A phenylalanine on a helix of bacterial adenylate kinase sits in the middle of this site, with a proline and a leucine nearby and a run of mostly acidic residues off to one side. The starting design, an 88-residue minibinder, lays its second and third helices across that surface.

Target sequence: MVAGHPLRLVVVGRQGAGKGTQCVRVSHRYAIPHISTGDMLRAAVAADSPFGQLAKSFMDRGELVPDSVINGVIAERLEQPDARLRGFVLDGFPRTREQAVALNDLLAPASLNMVINLEVPVDLVLRRLSSRRVCSVCGSIYSDELPPRTPGICDNCGGELIQREDDTEAAILRRLEIYEQTTTPLLGFYTEMNLLEIVDGVGTPEVVLGRISEVLASHGFFEGGR

Starting binder: MGPREKKAAFRETLRKLRALERELQRKEEMADRGESLDAFDFKDFAKRLTAVEINPEIFEPDRDQLYRLQGSLMRRLYILYKRWKASR

Computed backbone of the complex, before any changes:
Amino acid sequence: MVAGHPLRLVVVGRQGAGKGTQCVRVSHRYAIPHISTGDMLRAAVAADSPFGQLAKSFMDRGELVPDSVINGVIAERLEQPDARLRGFVLDGFPRTREQAVALNDLLAPASLNMVINLEVPVDLVLRRLSSRRVCSVCGSIYSDELPPRTPGICDNCGGELIQREDDTEAAILRRLEIYEQTTTPLLGFYTEMNLLEIVDGVGTPEVVLGRISEVLASHGFFEGGR
Amino acid sequence: MGPREKKAAFRETLRKLRALERELQRKEEMADRGESLDAFDFKDFAKRLTAVEINPEIFEPDRDQLYRLQGSLMRRLYILYKRWKASR
């Protein structure tokens, strides 16, 4: 193995924090694969790998894939040359302390370089998600930040704009409470390992990416070189 | 569980993982000698490996050791699988 060290990142953040957008941008800027759990499972099944075949068995029965099987799929993905030689940005895993511990042990003796927690104030998340409206006919999405020309009416097809049941304030708060309960121990684990960096997720994608780049640079991780 | 029961659970789980490790090592040695692995059921091994439950009440250092061994076997199984696929 020659040249720089792999850059191994995890990005965490609650719904509405812009995690997926930033993972794609970080992947491009640092030339590392963006690994989302869903895409990874689908790819492992398609490749007919040992843990991919096992995961397929659970999915075919309509069952949740156990964490131990997900860990096997992750082990396979991380052994692929792109991830092994350049590193990765993980999106959607880990989501719990137990999963974070398993990932840390799976990577040993290597480790993550940084865990980035994109923070957005809860009141902003509530506003963004609760203002979301979807056309009942064509699926076009609107919000306070992207309103329709005529209240309640889709610009694209004239259909009725509705709020999904899971976008009510009560539903959103319930999801956010669950997120806090599972995520607090996860962040505690990474804090104990001196891997956690909190990044303000408020702003345009470019501004937020700039903050991520700055924190990476402060630890010696630079664009285009590592 | 009490301390003795936690240590007993650790030793039992470690024994199961070590048995899988010895089985995998034998397959790796066969591959190193150029012997065919066409009869080896990689999916079944993955199933048996993931079926080894690691009790959350086991002391944390021991639990970490078990996870590291299980993860190491996952990586080694996949590496052996790729070697087998490439040889076909």

All structures and binding outcomes here are computational estimates, and none has been measured. Each trial modifies the parent, meaning the best design up to that point.

Trial 1 makes F42Y in the binder's second helix, and the variant is predicted to bind more tightly. Either ring rests against target P50, so the local contact doesn't explain the gain. The visible difference is on the third helix, where binder Y78 picks up a hydrogen bond to target Q80, possibly through a small shift in how the binder sits. Y42 is carried forward.

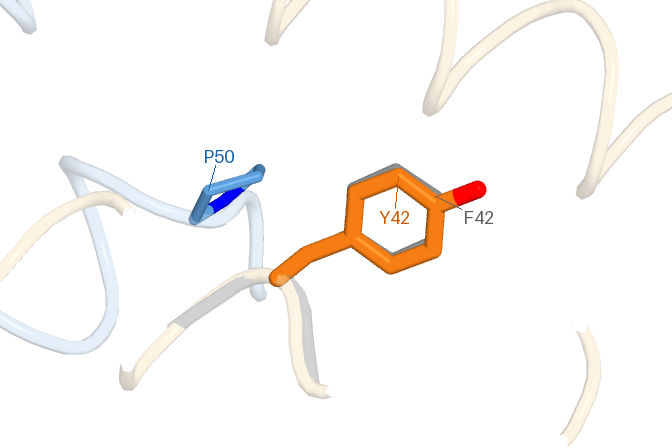
F42Y beside target P50, with the old side chain in gray, the new one in orange and target residues in blue. Each close-up shows one of several predicted models, with close polar atoms joined by dashes; some don't hold up in repeat predictions, and the text doesn't count them.

Trial 2, L49V/L77S, is predicted to bind far more weakly. In the parent, binder L49 on the second helix grazes the central phenylalanine, target F51, while L77 on the third packs against it. The variant has no reliable docked arrangement. A small polar serine is probably a poor partner for that ring, but the valine could also disturb the binder's own helix packing, and the two effects can't be separated. Both leucines stay.

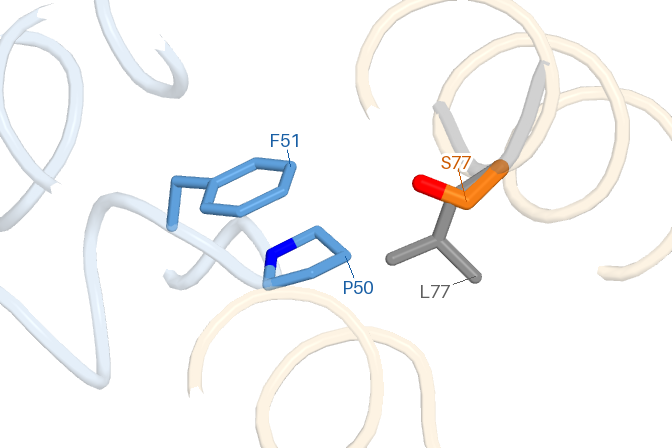
L77S near target P50 and F51, with the variant overlaid on the parent's pose.

With D64L in trial 3, predicted binding is much weaker. On the binder's third helix, the aspartate only brushes target V101, whereas leucine packs against it. That looks like a sensible hydrophobic match, but farther along, binder R75 loses its contact with target L106. These changes don't readily account for so large a drop. D64 is retained.

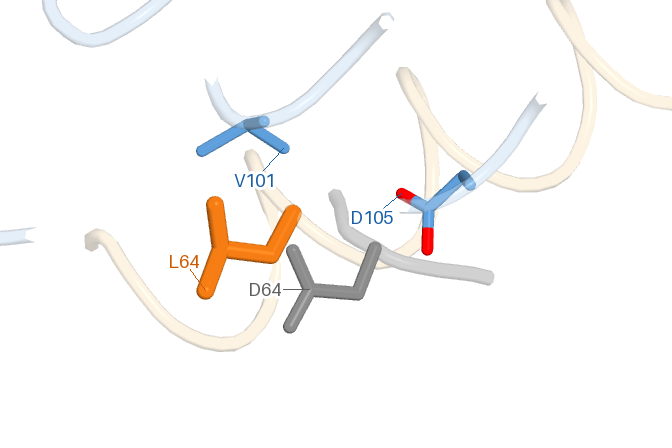
D64L with target V101 and D105.

Trial 4 introduces T50V and is predicted to bind more tightly. This second-helix position sits among target F51, L54, S68 and V69, a largely nonpolar patch. Valine keeps those neighbors, although a backbone hydrogen bond to S68 disappears. It has nearly the shape of threonine, with a methyl in place of the hydroxyl, so the likely benefit is no longer burying a polar group there. V50 joins Y42 in the parent.

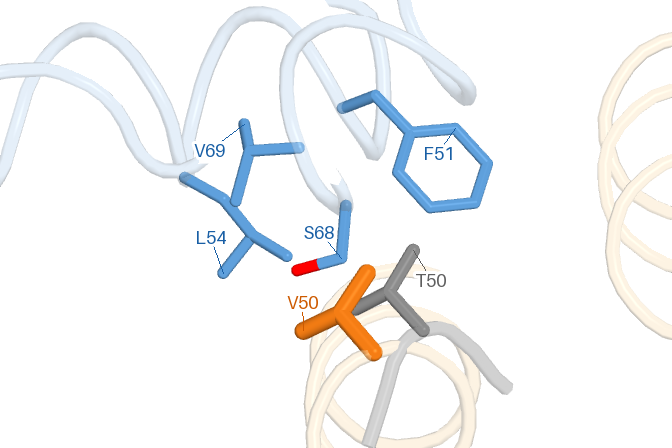
T50V among target F51, L54, S68 and V69.

Y78H, in trial 5, gives a design expected to bind far more weakly. The binder's tyrosine lies along target E76 and E79 and hydrogen-bonds to Q80. Histidine still touches both glutamates but loses that bond, and neighboring binder I79 comes away from E79. The shorter, more polar ring probably can't span the same surface, and the parent keeps Y78.

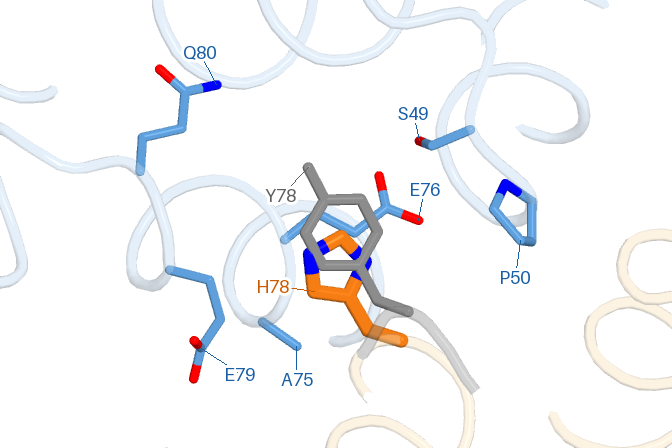
Y78H with target S49, P50, A75, E76, E79 and Q80.

Trial 6 is R68H, which is predicted to bind more weakly. From the third helix, arginine reaches both target V101 and D105, while histidine reaches only D105. Binder R63 also loses its salt bridge to target E98, and binder R75 leaves target L106. A long, positive side chain plausibly fits this acidic stretch better than a short, mostly neutral one. The substitution is dropped.

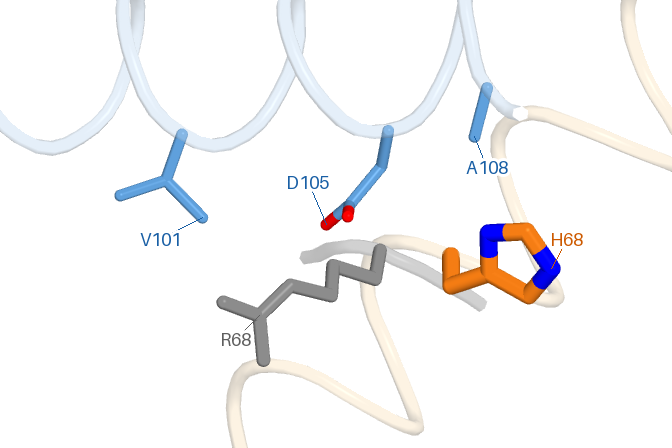
R68H beside target V101, D105 and A108.

Trial 7 combines Y42V/S72A, and modelled binding becomes much weaker. Valine still touches target P50, and binder position 72 makes only glancing contact with target D105 as either serine or alanine. Aromatic rings stack well on proline, and valine offers less surface and is less comfortable in a helix. That makes Y42V the likelier cause, though this pair doesn't isolate it. Neither substitution is kept.

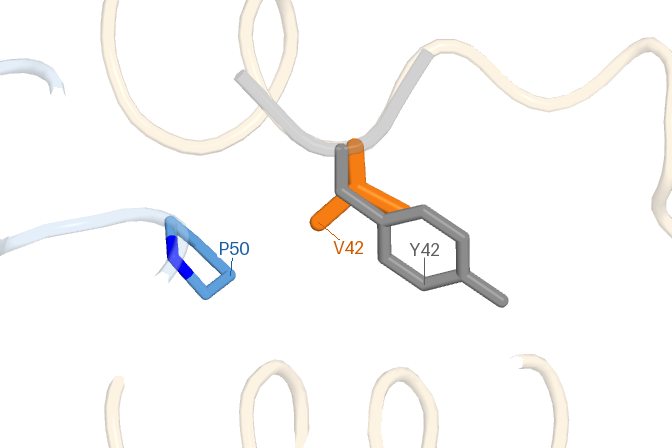
Y42V against target P50.

In trial 8, K47I leaves predicted binding about the same. This second-helix residue leans on target L54 before and after. Presumably the hydrocarbon part of lysine already supplies what the leucine needs, so a fully nonpolar side chain adds little. The parent keeps K47.

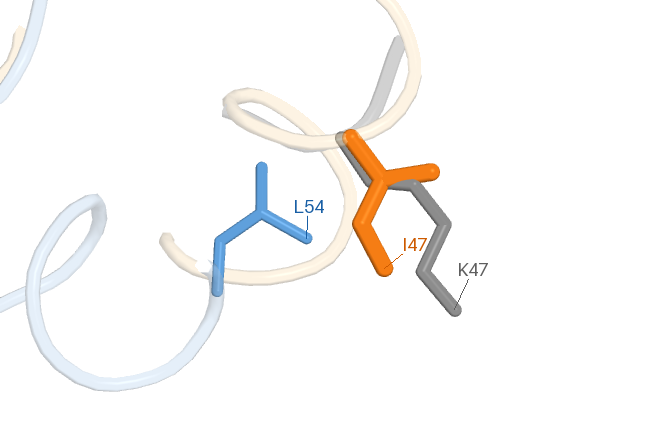
K47I next to target L54.

Trial 9, E60A/R75A, is predicted to bind far more weakly. In the parent, binder E60 forms a salt bridge with target R97, while binder R75 pairs with target E79 and lies against L106. The alanines remove charge pairs at widely separated points on the third helix, and the variant can't be placed on the target with confidence. Either loss, or both, could be responsible. The parent is unchanged.

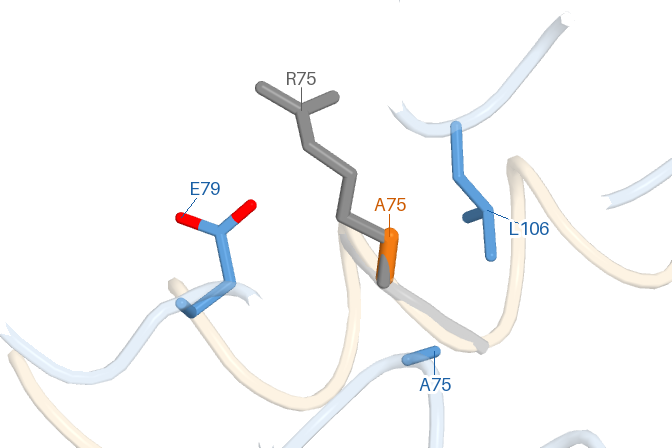
R75A near target A75, E79 and L106, with the variant superimposed on the parent's pose.

Trial 10 makes Y78K, and the computed binding is much weaker. Lysine might seem a natural partner for target E76 and E79, but the tyrosine's packing on them and its bond to Q80 give way to a complex with no dependable geometry. Together with the histidine result, this suggests that the spot needs a broad ring with a far-reaching polar tip more than a complementary charge. Y78 stays.

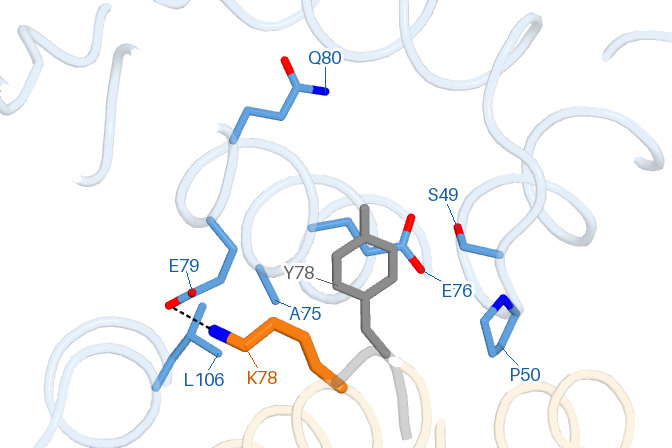
Y78K with target S49, P50, A75, E76, E79, Q80 and L106.

K47Y, in trial 11, is expected to bind about as tightly as the parent. Tyrosine contacts target L54 just as lysine and isoleucine do, and finds no new partner. With such different side chains performing alike, this binder position looks permissive. The substitution is not adopted.

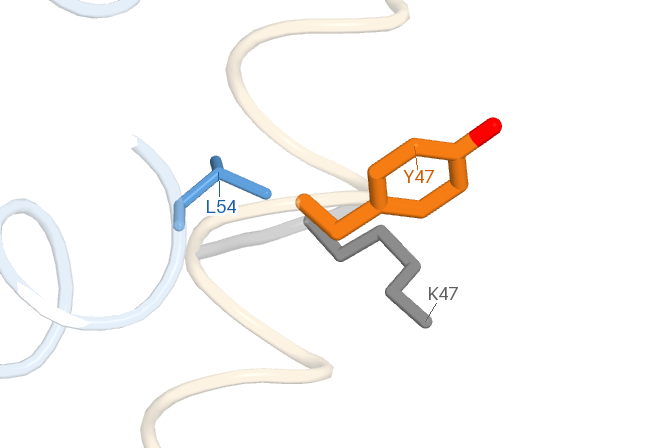
K47Y next to target L54.

Trial 12 pairs G71A/Y81W on the third helix and is predicted to bind more tightly. Binder G71 hardly reaches target L106, whereas alanine's methyl settles against both A102 and L106. At binder position 81, tryptophan trades tyrosine's hydrogen bond to the target D48 backbone for packing on that residue, and still covers S49 and P50. Binder Y78 also gains contact with target S49. Filling a gap, steadying the helix by replacing glycine and presenting a broader ring could all contribute, so neither substitution gets sole credit. Both enter the parent.

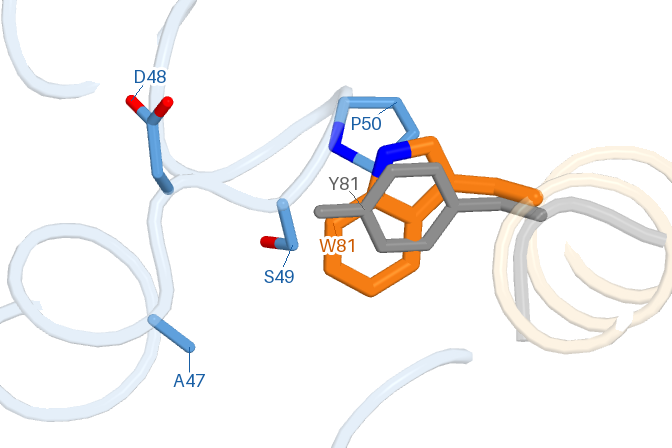
Y81W beside target A47, D48, S49 and P50.

Trial 13, Y67K/A71L, makes essentially no difference to predicted binding. The binder's new leucine keeps target A102 and L106 and also reaches target N71, while binder L77 gains contact with target P50. However, binder Y67 rests on target E98 and its replacement has no stable partner. The salt bridges from binder E60 and R63 to target R97 and E98 vanish too. Added packing may be offsetting those losses, and the parent stays as it is.

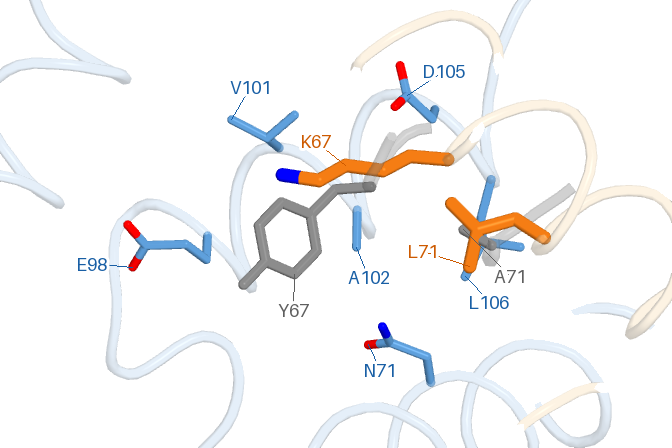
Y67K/A71L with target N71, E98, V101, A102, D105 and L106.

In trial 14, V50A is predicted to bind about as well as the parent. Alanine gives up target F51, L54 and V69, but keeps S68 and regains the backbone hydrogen bond to it. Threonine has that bond too, yet fares worse than valine, which suggests that shedding the hydroxyl matters more than filling the patch. V50 is retained.

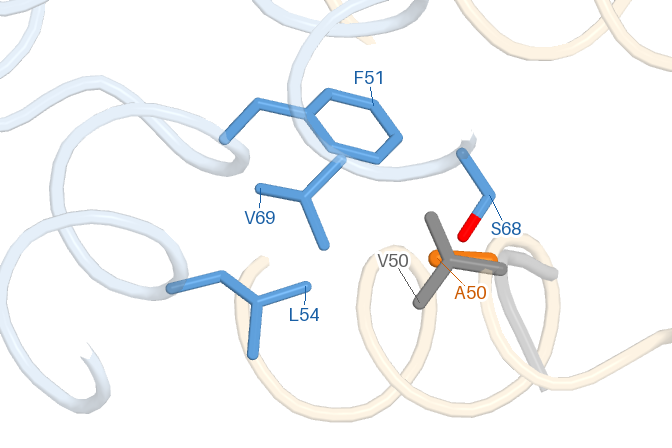
V50A among target F51, L54, S68 and V69.

Trial 15 is the reversion Y42F, and predicted binding is roughly unchanged. The ring stays on target P50, although binder R68 loses touch with target V101. The advantage of tyrosine in trial 1 therefore may depend on the rest of the sequence, and the hydroxyl doesn't look essential. The parent keeps Y42.

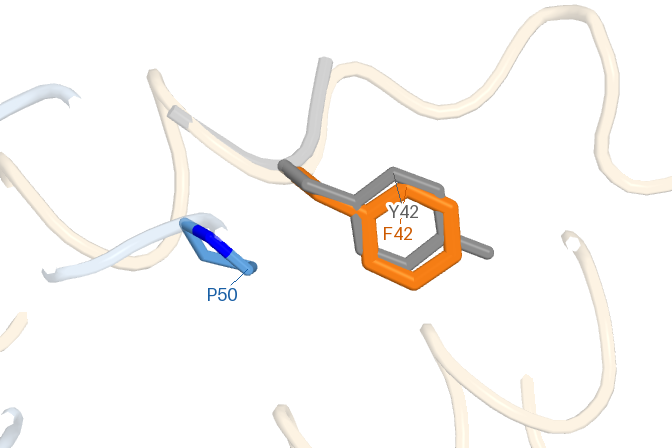
Y42F against target P50.

The best design overall is the one from trial 12. It carries F42Y/T50V/G71A/Y81W and is predicted to bind far more tightly than the starting binder.

Final binder: MGPREKKAAFRETLRKLRALERELQRKEEMADRGESLDAFDYKDFAKRLVAVEINPEIFEPDRDQLYRLQASLMRRLYILWKRWKASR

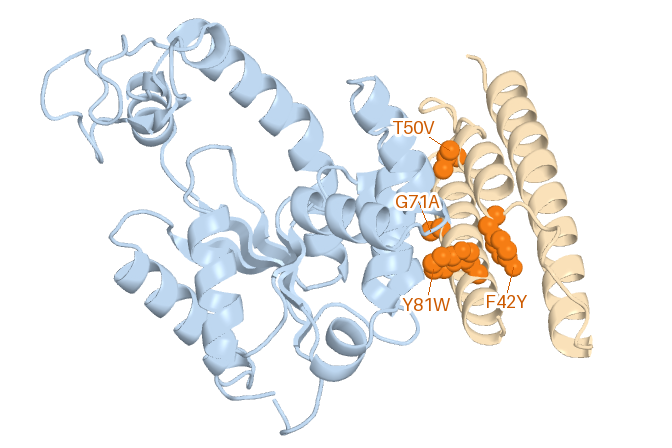
The whole final complex, with the target in pale blue, the binder in pale orange and the side chains of F42Y/T50V/G71A/Y81W as orange spheres.

For this target, the predictions favor nonpolar cover over P50, F51 and L54, supplied by binder Y42, A46, V50, M74, L77 and W81. Position 42 does well with either tyrosine or phenylalanine, position 50 prefers a small nonpolar side chain, and position 47 is tolerant. Binder A71 and W81 are favored as a pair, one against target A102 and L106 and the other over the D48 and S49 loop.

Along the charged side, the predictions favor tyrosine at binder position 78, reaching target Q80, and arginine at 68, lying across target V101 and D105. They also support keeping binder D64, which pairs with target R97 in the final model, and the salt bridges from binder E60 to target R97 and from binder R75 to target E79. The changes to avoid are removing both of those bridges together, making position 64 a leucine, trading Y78 for a smaller ring or a positive charge, and, on the less direct evidence of paired substitutions, shrinking the side chains that cover target P50 and F51.